# Editing a helical minibinder against a halobacterial DUF302 protein

The starting design was a 77-residue minibinder that laid its second helix across an acidic, loop-rich face of a DUF302 domain-containing protein from Halobacteria. Nothing was tested at the bench, so all structures and binding effects here are a model's predictions.

Target sequence: MHPRETPASSADGRRAGKNGEAFGEKGGNDGGGDDEDGDDDIGVEEGAGLVTTESDDDFDATVERITSAIEGNDALTLVTTVDHAANAESVDMELPPTTVLIFGNPELGTPLMQASRSVAIDLPQKLLVREEDGDVFVTYNHPRYLAARHGIDDEDDVLETIAGALETLATGSSG

Starting binder: YEEIIRILEAKAAETKERIEDARRELREVRERGDSPDDKEERAMLIRELRSLWKLFGKYKRQLKKVRRARAAAEAAQ

The predicted pose of the binder on its target:
């Protein structure tokens, strides 16, 4: 398969609603922008492109499980982790447990960047582990959302590989 | 199961109350100022909050596991 040029990537001009259960999953809404159409200059739905799963482990065990899975996979490199709660503490602020694991594989990322260089702003891939009200969640960007954001329409094999790796890491599939 | 669930619910609720109390105390210290004593007290409260969030998460995880086990046992009848 060969890269194609820019499809008409969907504008991010749509808005997401914020409301009950149905909308906590359908849209992201952080900047408050948007339950109406047509003129939102950010134009993103709340939570668009995010995949979230609940962990059956506590926060520390979840981070350790995912870290070990990345380090045990020869195809992956753990680039860094970001402990947002520790960073908040360093400025005298509190934040519930929140850690991002950043990892990648140049063999997968390079084809995406060759197809659209702007995708590099969203690479390497990342998994967010957070605790909310005692429950632990793992969240990541769905690779096809990123592909659509950057007009990548012909890297299906790479995108499927990335999506599988993210799902396996997030769910802790039997390992 | 029911006794274990009751105990875990009580521990989770107590831990959540301690979190809320520590957060309220942290806000009060912030309103007092930035003396060295105030900064030290904030730092201690933030460390306590981090520990309490992790403890609360452990109780919530244990509670979910026990509730799943109860549901599985009831379905197997």
């Amino acid at each position: 398969m060969h890269p194609r040029e820019t499809p008409a990537s969907s504008a991010d001009g749509r808005r997401a609603g914020k409301n009950g259960e149905a909308f906590g999953e359908k849209g992201g809404n952080d900047g408050g922008g948007d339950d109406e159409d047509g003129d939102d200059d950010i134009g993103v739905e709340e939570g668009a492109g995010l995949v979230t799963t609940e962990s059956d482990d506590d926060f520390d065990a979840t981070v350790e499980r995912i870290t070990s899975a990345i380090e045990g996979n020869d195809a992956l490199t753990l680039v860094t982790t970001v402990d947002h709660a520790a960073n908040a503490e360093s400025v005298d602020m509190e934040l519930p447990p929140t850690t991002v694991l950043i990892f990648g594989n140049p063999e997968l990322g390079t084809p995406l960047m060759q197809a659209s260089r702007s995708v590099a702003i969203d690479l390497p891939q990342k998994l967010l582990v957070r605790e909310e009200d005692g429950d632990v969640f793992v969240t990541y960007n769905h690779p096809r959302y990123l592909a659509a954001r950057h007009g990548i329409d012909d890297e299906d094999d790479v995108l499927e590989t990335i999506a599988g790796a993210l799902e396996t890491l997030a769910t802790g599939s039997s390992g | 199961y029911e006794e274990i669930i009751r105990i875990l619910e009580a521990k989770a609720a107590e831990t959540k109350e301690r979190i809320e109390d520590a957060r309220r105390e942290l806000r009060e210290v912030r309103e007092r100022g930035d003396s060295p004593d105030d900064k030290e007290e904030r730092a201690m409260l933030i460390r306590e909050l981090r520990s309490l969030w992790k403890l609360f998460g452990k109780y919530k995880r244990q509670l979910k596991k026990v509730r799943r086990a109860r549901a599985a046992a009831e379905a197997a009848q």

Lysines and arginines along that helix paired with target carboxylates. The binder's Ile46, Leu49 and Trp53 covered the target loop around Glu94, while its Phe56 and Lys60 met the loop at Asp133 and Gly134. The first helix also reached both loops. Every edit below was made to the binder.

## Leu26Ile, Arg61Glu and Lys64Tyr

Leu26 rested on target Glu94, Arg61 lay along target Asp56 to Asp58, and Lys64 formed salt bridges with target Glu54 and Asp135. The mutant ranked far worse than the start and had no reliable pose. Placing a carboxylate beside aspartates while removing a neighbouring positive charge probably hurt.

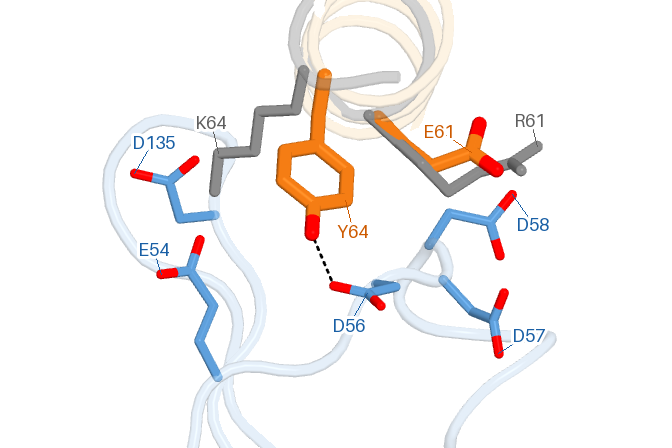
Arg61Glu and Lys64Tyr near target Glu54, Asp56 to Asp58 and Asp135, with old side chains gray, new ones orange and target residues blue. Throughout, dashed lines are the polar contacts of just the one model drawn; the text follows the consensus of the predictions, so the two can differ.

## Arg30Lys, Ile46His and Lys60His

Arg30 bonded to the target's Asp92 backbone and Glu94, and Ile46 sat against target Glu89 and Asp92 to Glu94. Lys60 gripped the target's Asp133 backbone, Gly134 and Asp135. Predicted affinity was lower, and the binder's placement became uncertain. Histidine, shorter and mostly neutral, may have been a poor substitute for Lys60.

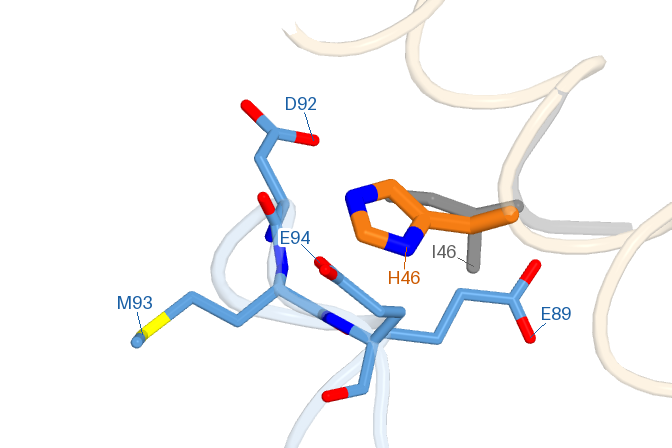
Ile46His, overlaid on the earlier pose, beside target Glu89 and Asp92 to Glu94.

## Arg42Lys and Ile46Asp

Arg42 paired with target Asp92, next to the patch under Ile46. The modelled interface deteriorated sharply, leaving no trustworthy pose. The likely cause was an aspartate pressed among the target's own carboxylates.

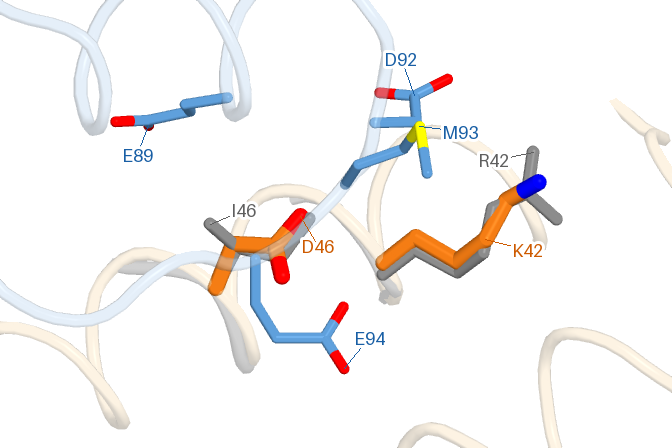
Ile46Asp and Arg42Lys, overlaid on the earlier pose, beside target Glu89 and Asp92 to Glu94.

## Leu26Val, Arg50Met and Arg68Lys

Leu26 touched target Glu94, and Arg68 paired with target Asp56. Arg50 bridged target Asp83 and Glu89 while lying over Ala85 and Ala86. This mutant was expected to be a weaker binder and could not be placed with confidence. Methionine cannot form Arg50's salt bridges, which may explain part of the loss.

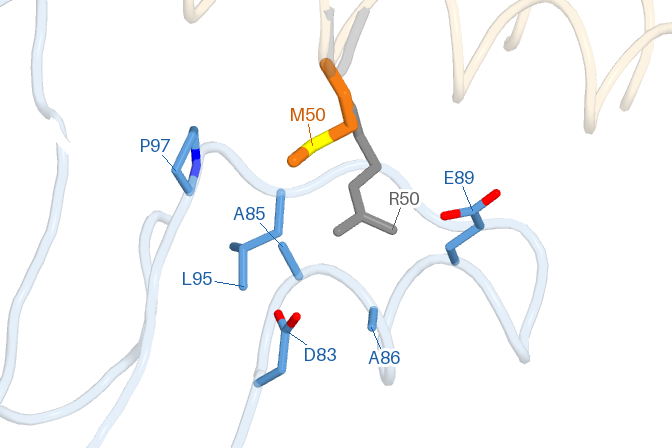
Arg50Met near target Asp83, Ala85, Ala86 and Glu89.

## Trp53Tyr and Lys54Arg

Trp53 covered target Glu94 to Pro97, and Lys54 paired with target Asp60. The modelled interface improved, making this the best design so far.

Tyr53 stayed on both prolines and added a hydrogen bond to target Glu94, while Arg54 kept the salt bridge. Elsewhere, binder Arg30 lost its bridge to Glu94, and Arg50 let go of target Asp83 and Ala86. A ring that could both pack and donate a hydrogen bond plausibly suited this loop, though neither edit was tried alone.

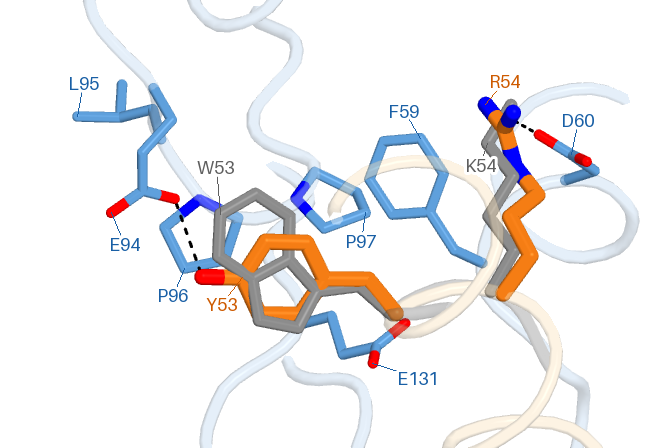
Trp53Tyr and Lys54Arg near target Asp60 and Glu94 to Pro97.

## Ile46Met and Lys60Asn

Ile46 still sat on the target's Glu89 and Asp92 to Glu94, and Lys60 held its Asp133 to Asp135 stretch. The mutant ranked far below the best design so far, with no dependable pose. Asparagine lacks lysine's reach and charge, and flexible methionine may have fitted less snugly than isoleucine.

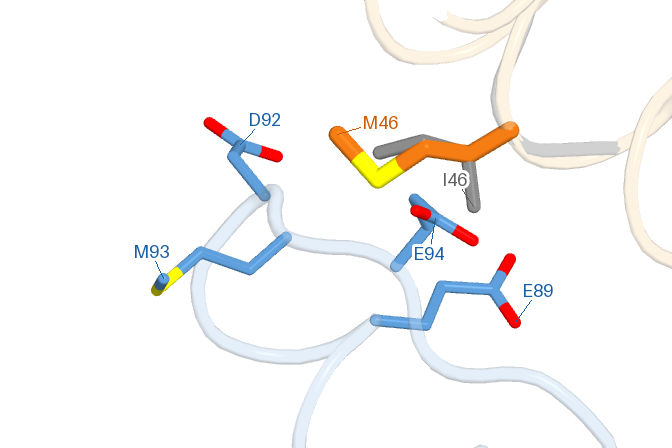
Ile46Met, overlaid on the earlier pose, beside target Glu89 and Asp92 to Glu94.

## Arg54Lys and Lys60Met

Arg54 paired with target Asp60, and Lys60 with target Asp135. Predicted affinity was much lower, and no convincing pose emerged. Lysine had already formed the salt bridge from position 54 in the starting design, so suspicion fell on Lys60Met, which kept a long chain but removed the charge.

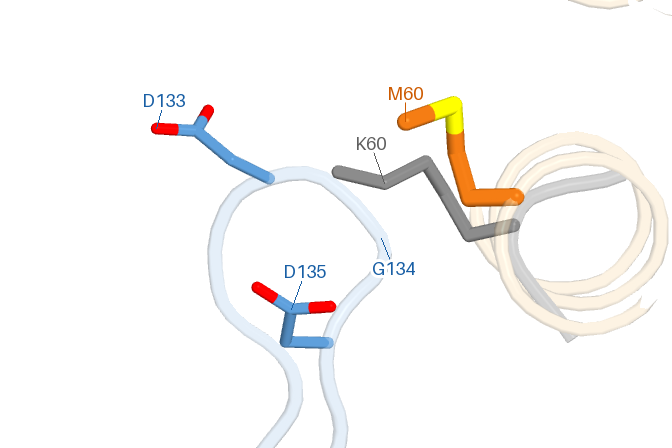
Lys60Met beside target Asp133, Gly134 and Asp135.

## Arg54Val and Lys64Phe

These edits replaced the partners of target Asp60 (Arg54) and of target Glu54 and Asp135 (Lys64). A much weaker binder was expected, and its position was unresolved. Hydrophobic side chains probably left those carboxylates without a counter-charge.

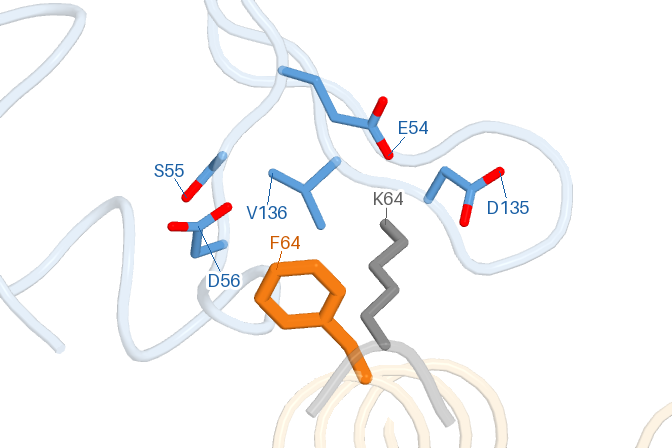
Lys64Phe near target Glu54, Ser55, Asp56 and Asp135.

## Arg42Phe and Arg68Lys

By now Arg42 only grazed target Asp92, while Arg68 paired with target Asp56. The mutant ranked worse. Phe42 settled on Asp92, but the pose shifted, binder Ile46 lost target Asp92 and Met93, and Lys68 found no stable partner. The new ring's contact apparently did not repay those losses.

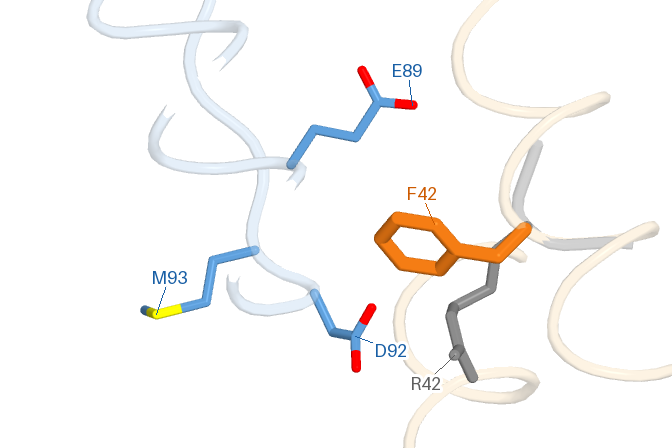
Arg42Phe near target Glu89, Asp92 and Met93, with the old binder overlaid on the new pose.

## Arg23Lys and Ile46Val

In the best design so far, Arg23 formed a salt bridge with target Glu94, and Ile46 lay on target Glu89 and Asp92 to Glu94. Predicted affinity was higher, and both edits were carried forward.

Val46 kept all of isoleucine's partners, Lys23 merely packed against Glu94, and binder Arg50 regained target Asp83 and Ala86. The smaller branched side chain may have let the helix settle better, although its effect could not be separated from that of Lys23.

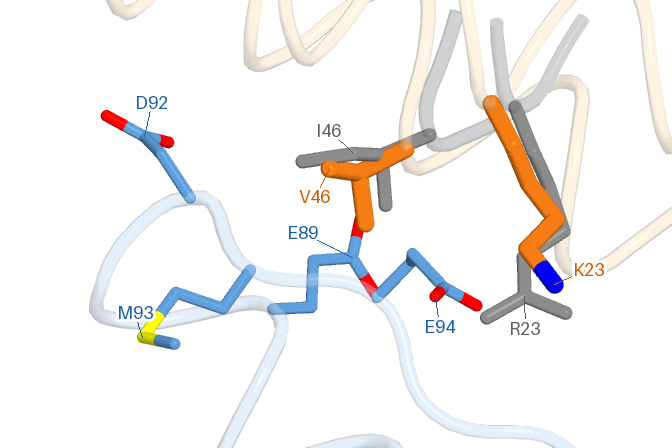
Ile46Val and Arg23Lys near target Glu89 and Asp92 to Glu94.

## Phe56Asn, Gly57Ser and Arg61Tyr

Phe56 covered target Asp133 and Gly134, and Gly57 brushed target Glu131 and Gly134. Arg61 lay along target Asp56 to Asp58, with a hydrogen bond to the Asp56 backbone and a salt bridge to Asp57. The modelled interface deteriorated greatly.

Asn56 retained only Gly134. Ser57 touched Gly134 and bonded to the target's Phe59 backbone, while Tyr61 packed on the aspartates without arginine's polar bonds. Lost aromatic cover or added bulk near the target could have been responsible.

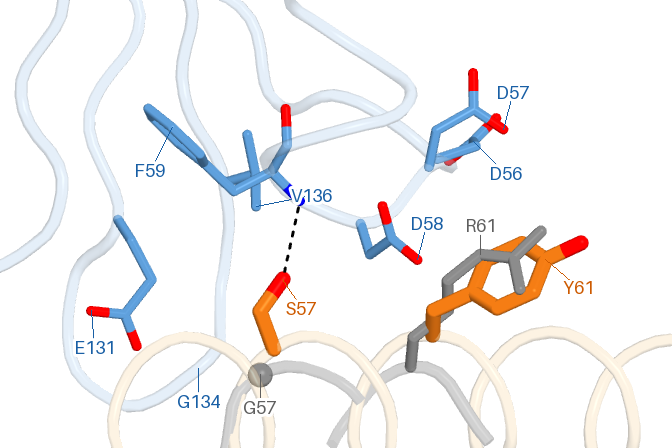
Arg61Tyr and Gly57Ser near target Asp56 to Phe59, Glu131 and Gly134.

## Ser35Gly, Arg47Lys and Arg61Ala

Ser35 sat in a binder loop with no lasting target contact, Arg47 skimmed target Glu89, and Arg61 held target Asp56 to Asp58. This mutant was expected to be a stronger binder and became the best design so far.

Gly35 and Lys47 changed little at the interface, and Ala61 touched only Asp58. Binder Lys58 gained packing on target Asp58, and Lys64 bonded to the target's Ser55 backbone, while Lys23 left target Glu94. Alanine may have made room for its neighbours in a way that glutamate and tyrosine had not, though it was not tested alone.

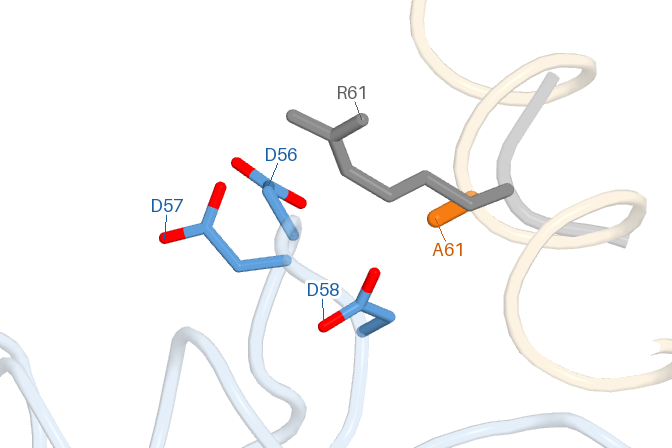
Arg61Ala beside target Asp56, Asp57 and Asp58.

## Lys39Asn and Lys60Leu

Lys39 made only glancing contact with target Asp92, whereas Lys60 bonded to the target's Asp133 backbone and Asp135. The ranking fell steeply. Asn39 had no steady partner, Leu60 kept only the packing on target Gly134, and binder Lys64 lost its bond to target Ser55. As with the earlier replacements at position 60, losing the charged tip was the likely problem.

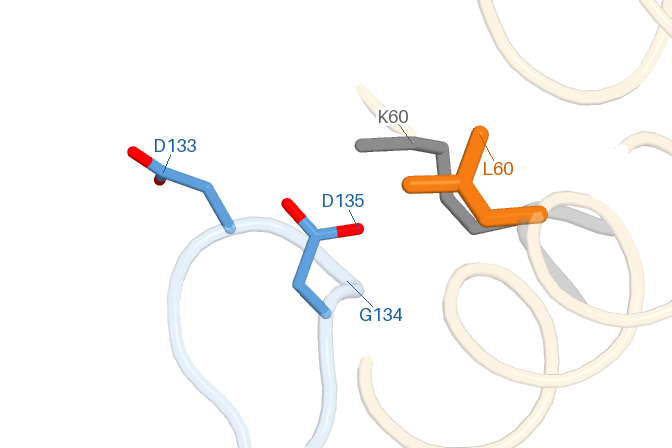
Lys60Leu beside target Asp133, Gly134 and Asp135.

## Lys39Asn and Arg50Glu

Lys39 lightly touched target Asp92, and Arg50 lay over target Ala85 and Ala86 while pairing with Glu89. Predicted affinity dropped a long way.

Asn39 again had no partner. Glu50 traded arginine's contacts for a hydrogen bond to the target's Leu95 backbone, and binder Arg54 picked up target Pro97. Charge reversal near Glu89 was the probable cause, but Lys39Asn appeared in both this mutant and the last and could not be cleared.

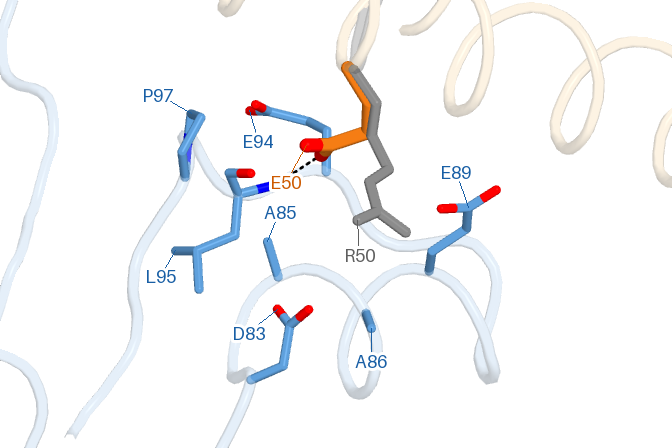
Arg50Glu near target Asp83, Ala85, Ala86, Glu89 and Leu95.

## Lys47Arg and Arg54Lys

Lys47 sat at the fringe of target Glu89, and Arg54 paired with target Asp60. Predicted affinity was essentially unchanged, and the edits were not kept. Arg47 stayed marginal, Lys54 preserved the salt bridge, and binder Ala61 added contact with target Asp57. Either basic residue seemed adequate at these positions, which suggested that Tyr53 had driven the gain from Trp53Tyr and Lys54Arg.

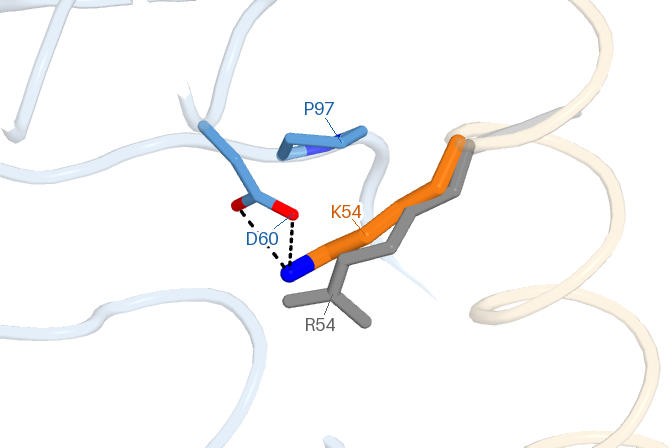
Arg54Lys near target Asp60 and Pro97.

## Leu49Asp and Tyr53Phe

Leu49 packed against target Glu94, while Tyr53 hydrogen-bonded to it and covered target Leu95 to Pro97. The mutant ranked far worse. Asp49 put a negative charge close to Glu94, and Phe53 kept only the prolines. Repulsion and the missing hydroxyl probably both counted.

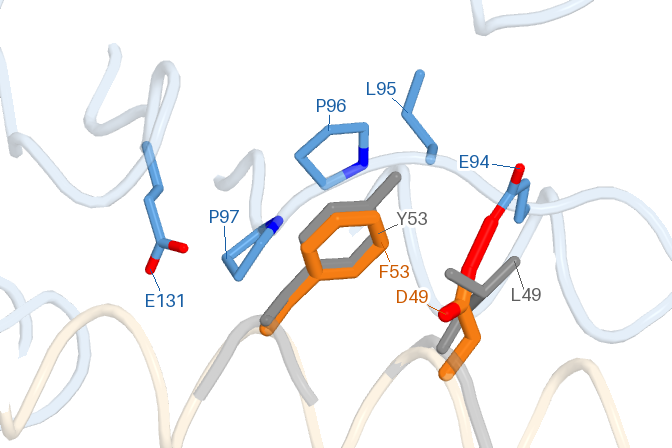
Tyr53Phe and Leu49Asp near target Glu94 to Pro97.

## What this target wants from a binder

The best design overall carried Arg23Lys, Ser35Gly, Ile46Val, Arg47Lys, Trp53Tyr, Lys54Arg and Arg61Ala. It ranked far better than the start, with a confidently predicted interface.

Final binder: YEEIIRILEAKAAETKERIEDAKRELREVRERGDGPDDKEERAMLVKELRSLYRLFGKYKAQLKKVRRARAAAEAAQ

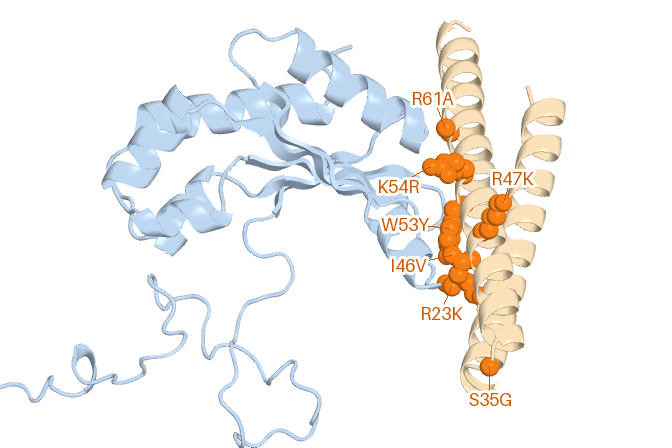
The final complex, with the target pale blue, the binder pale orange and side chains that differ from the start as orange spheres.

The predictions favored positive charges facing the target's carboxylates: binder Arg50 at Glu89, lysine or arginine 54 at Asp60, Lys60 at Asp135 and Lys64 at Glu54. Binder Lys16, Lys58 and Arg68 supplied further salt bridges. Every mutant that replaced Lys60 ranked lower, though each also carried other edits.

Over the target loop around Glu94, the predictions favored a compact branched residue at binder position 46, leucines at 26 and 49, and a tyrosine at 53 that both packed and hydrogen-bonded. Phe56 covered target Asp133 and Gly134, and a small alanine sufficed at binder position 61.

The changes to avoid, on these predictions, were acidic residues at binder positions 46, 49, 50 and 61, and uncharged replacements at 50, 54, 60 and 64.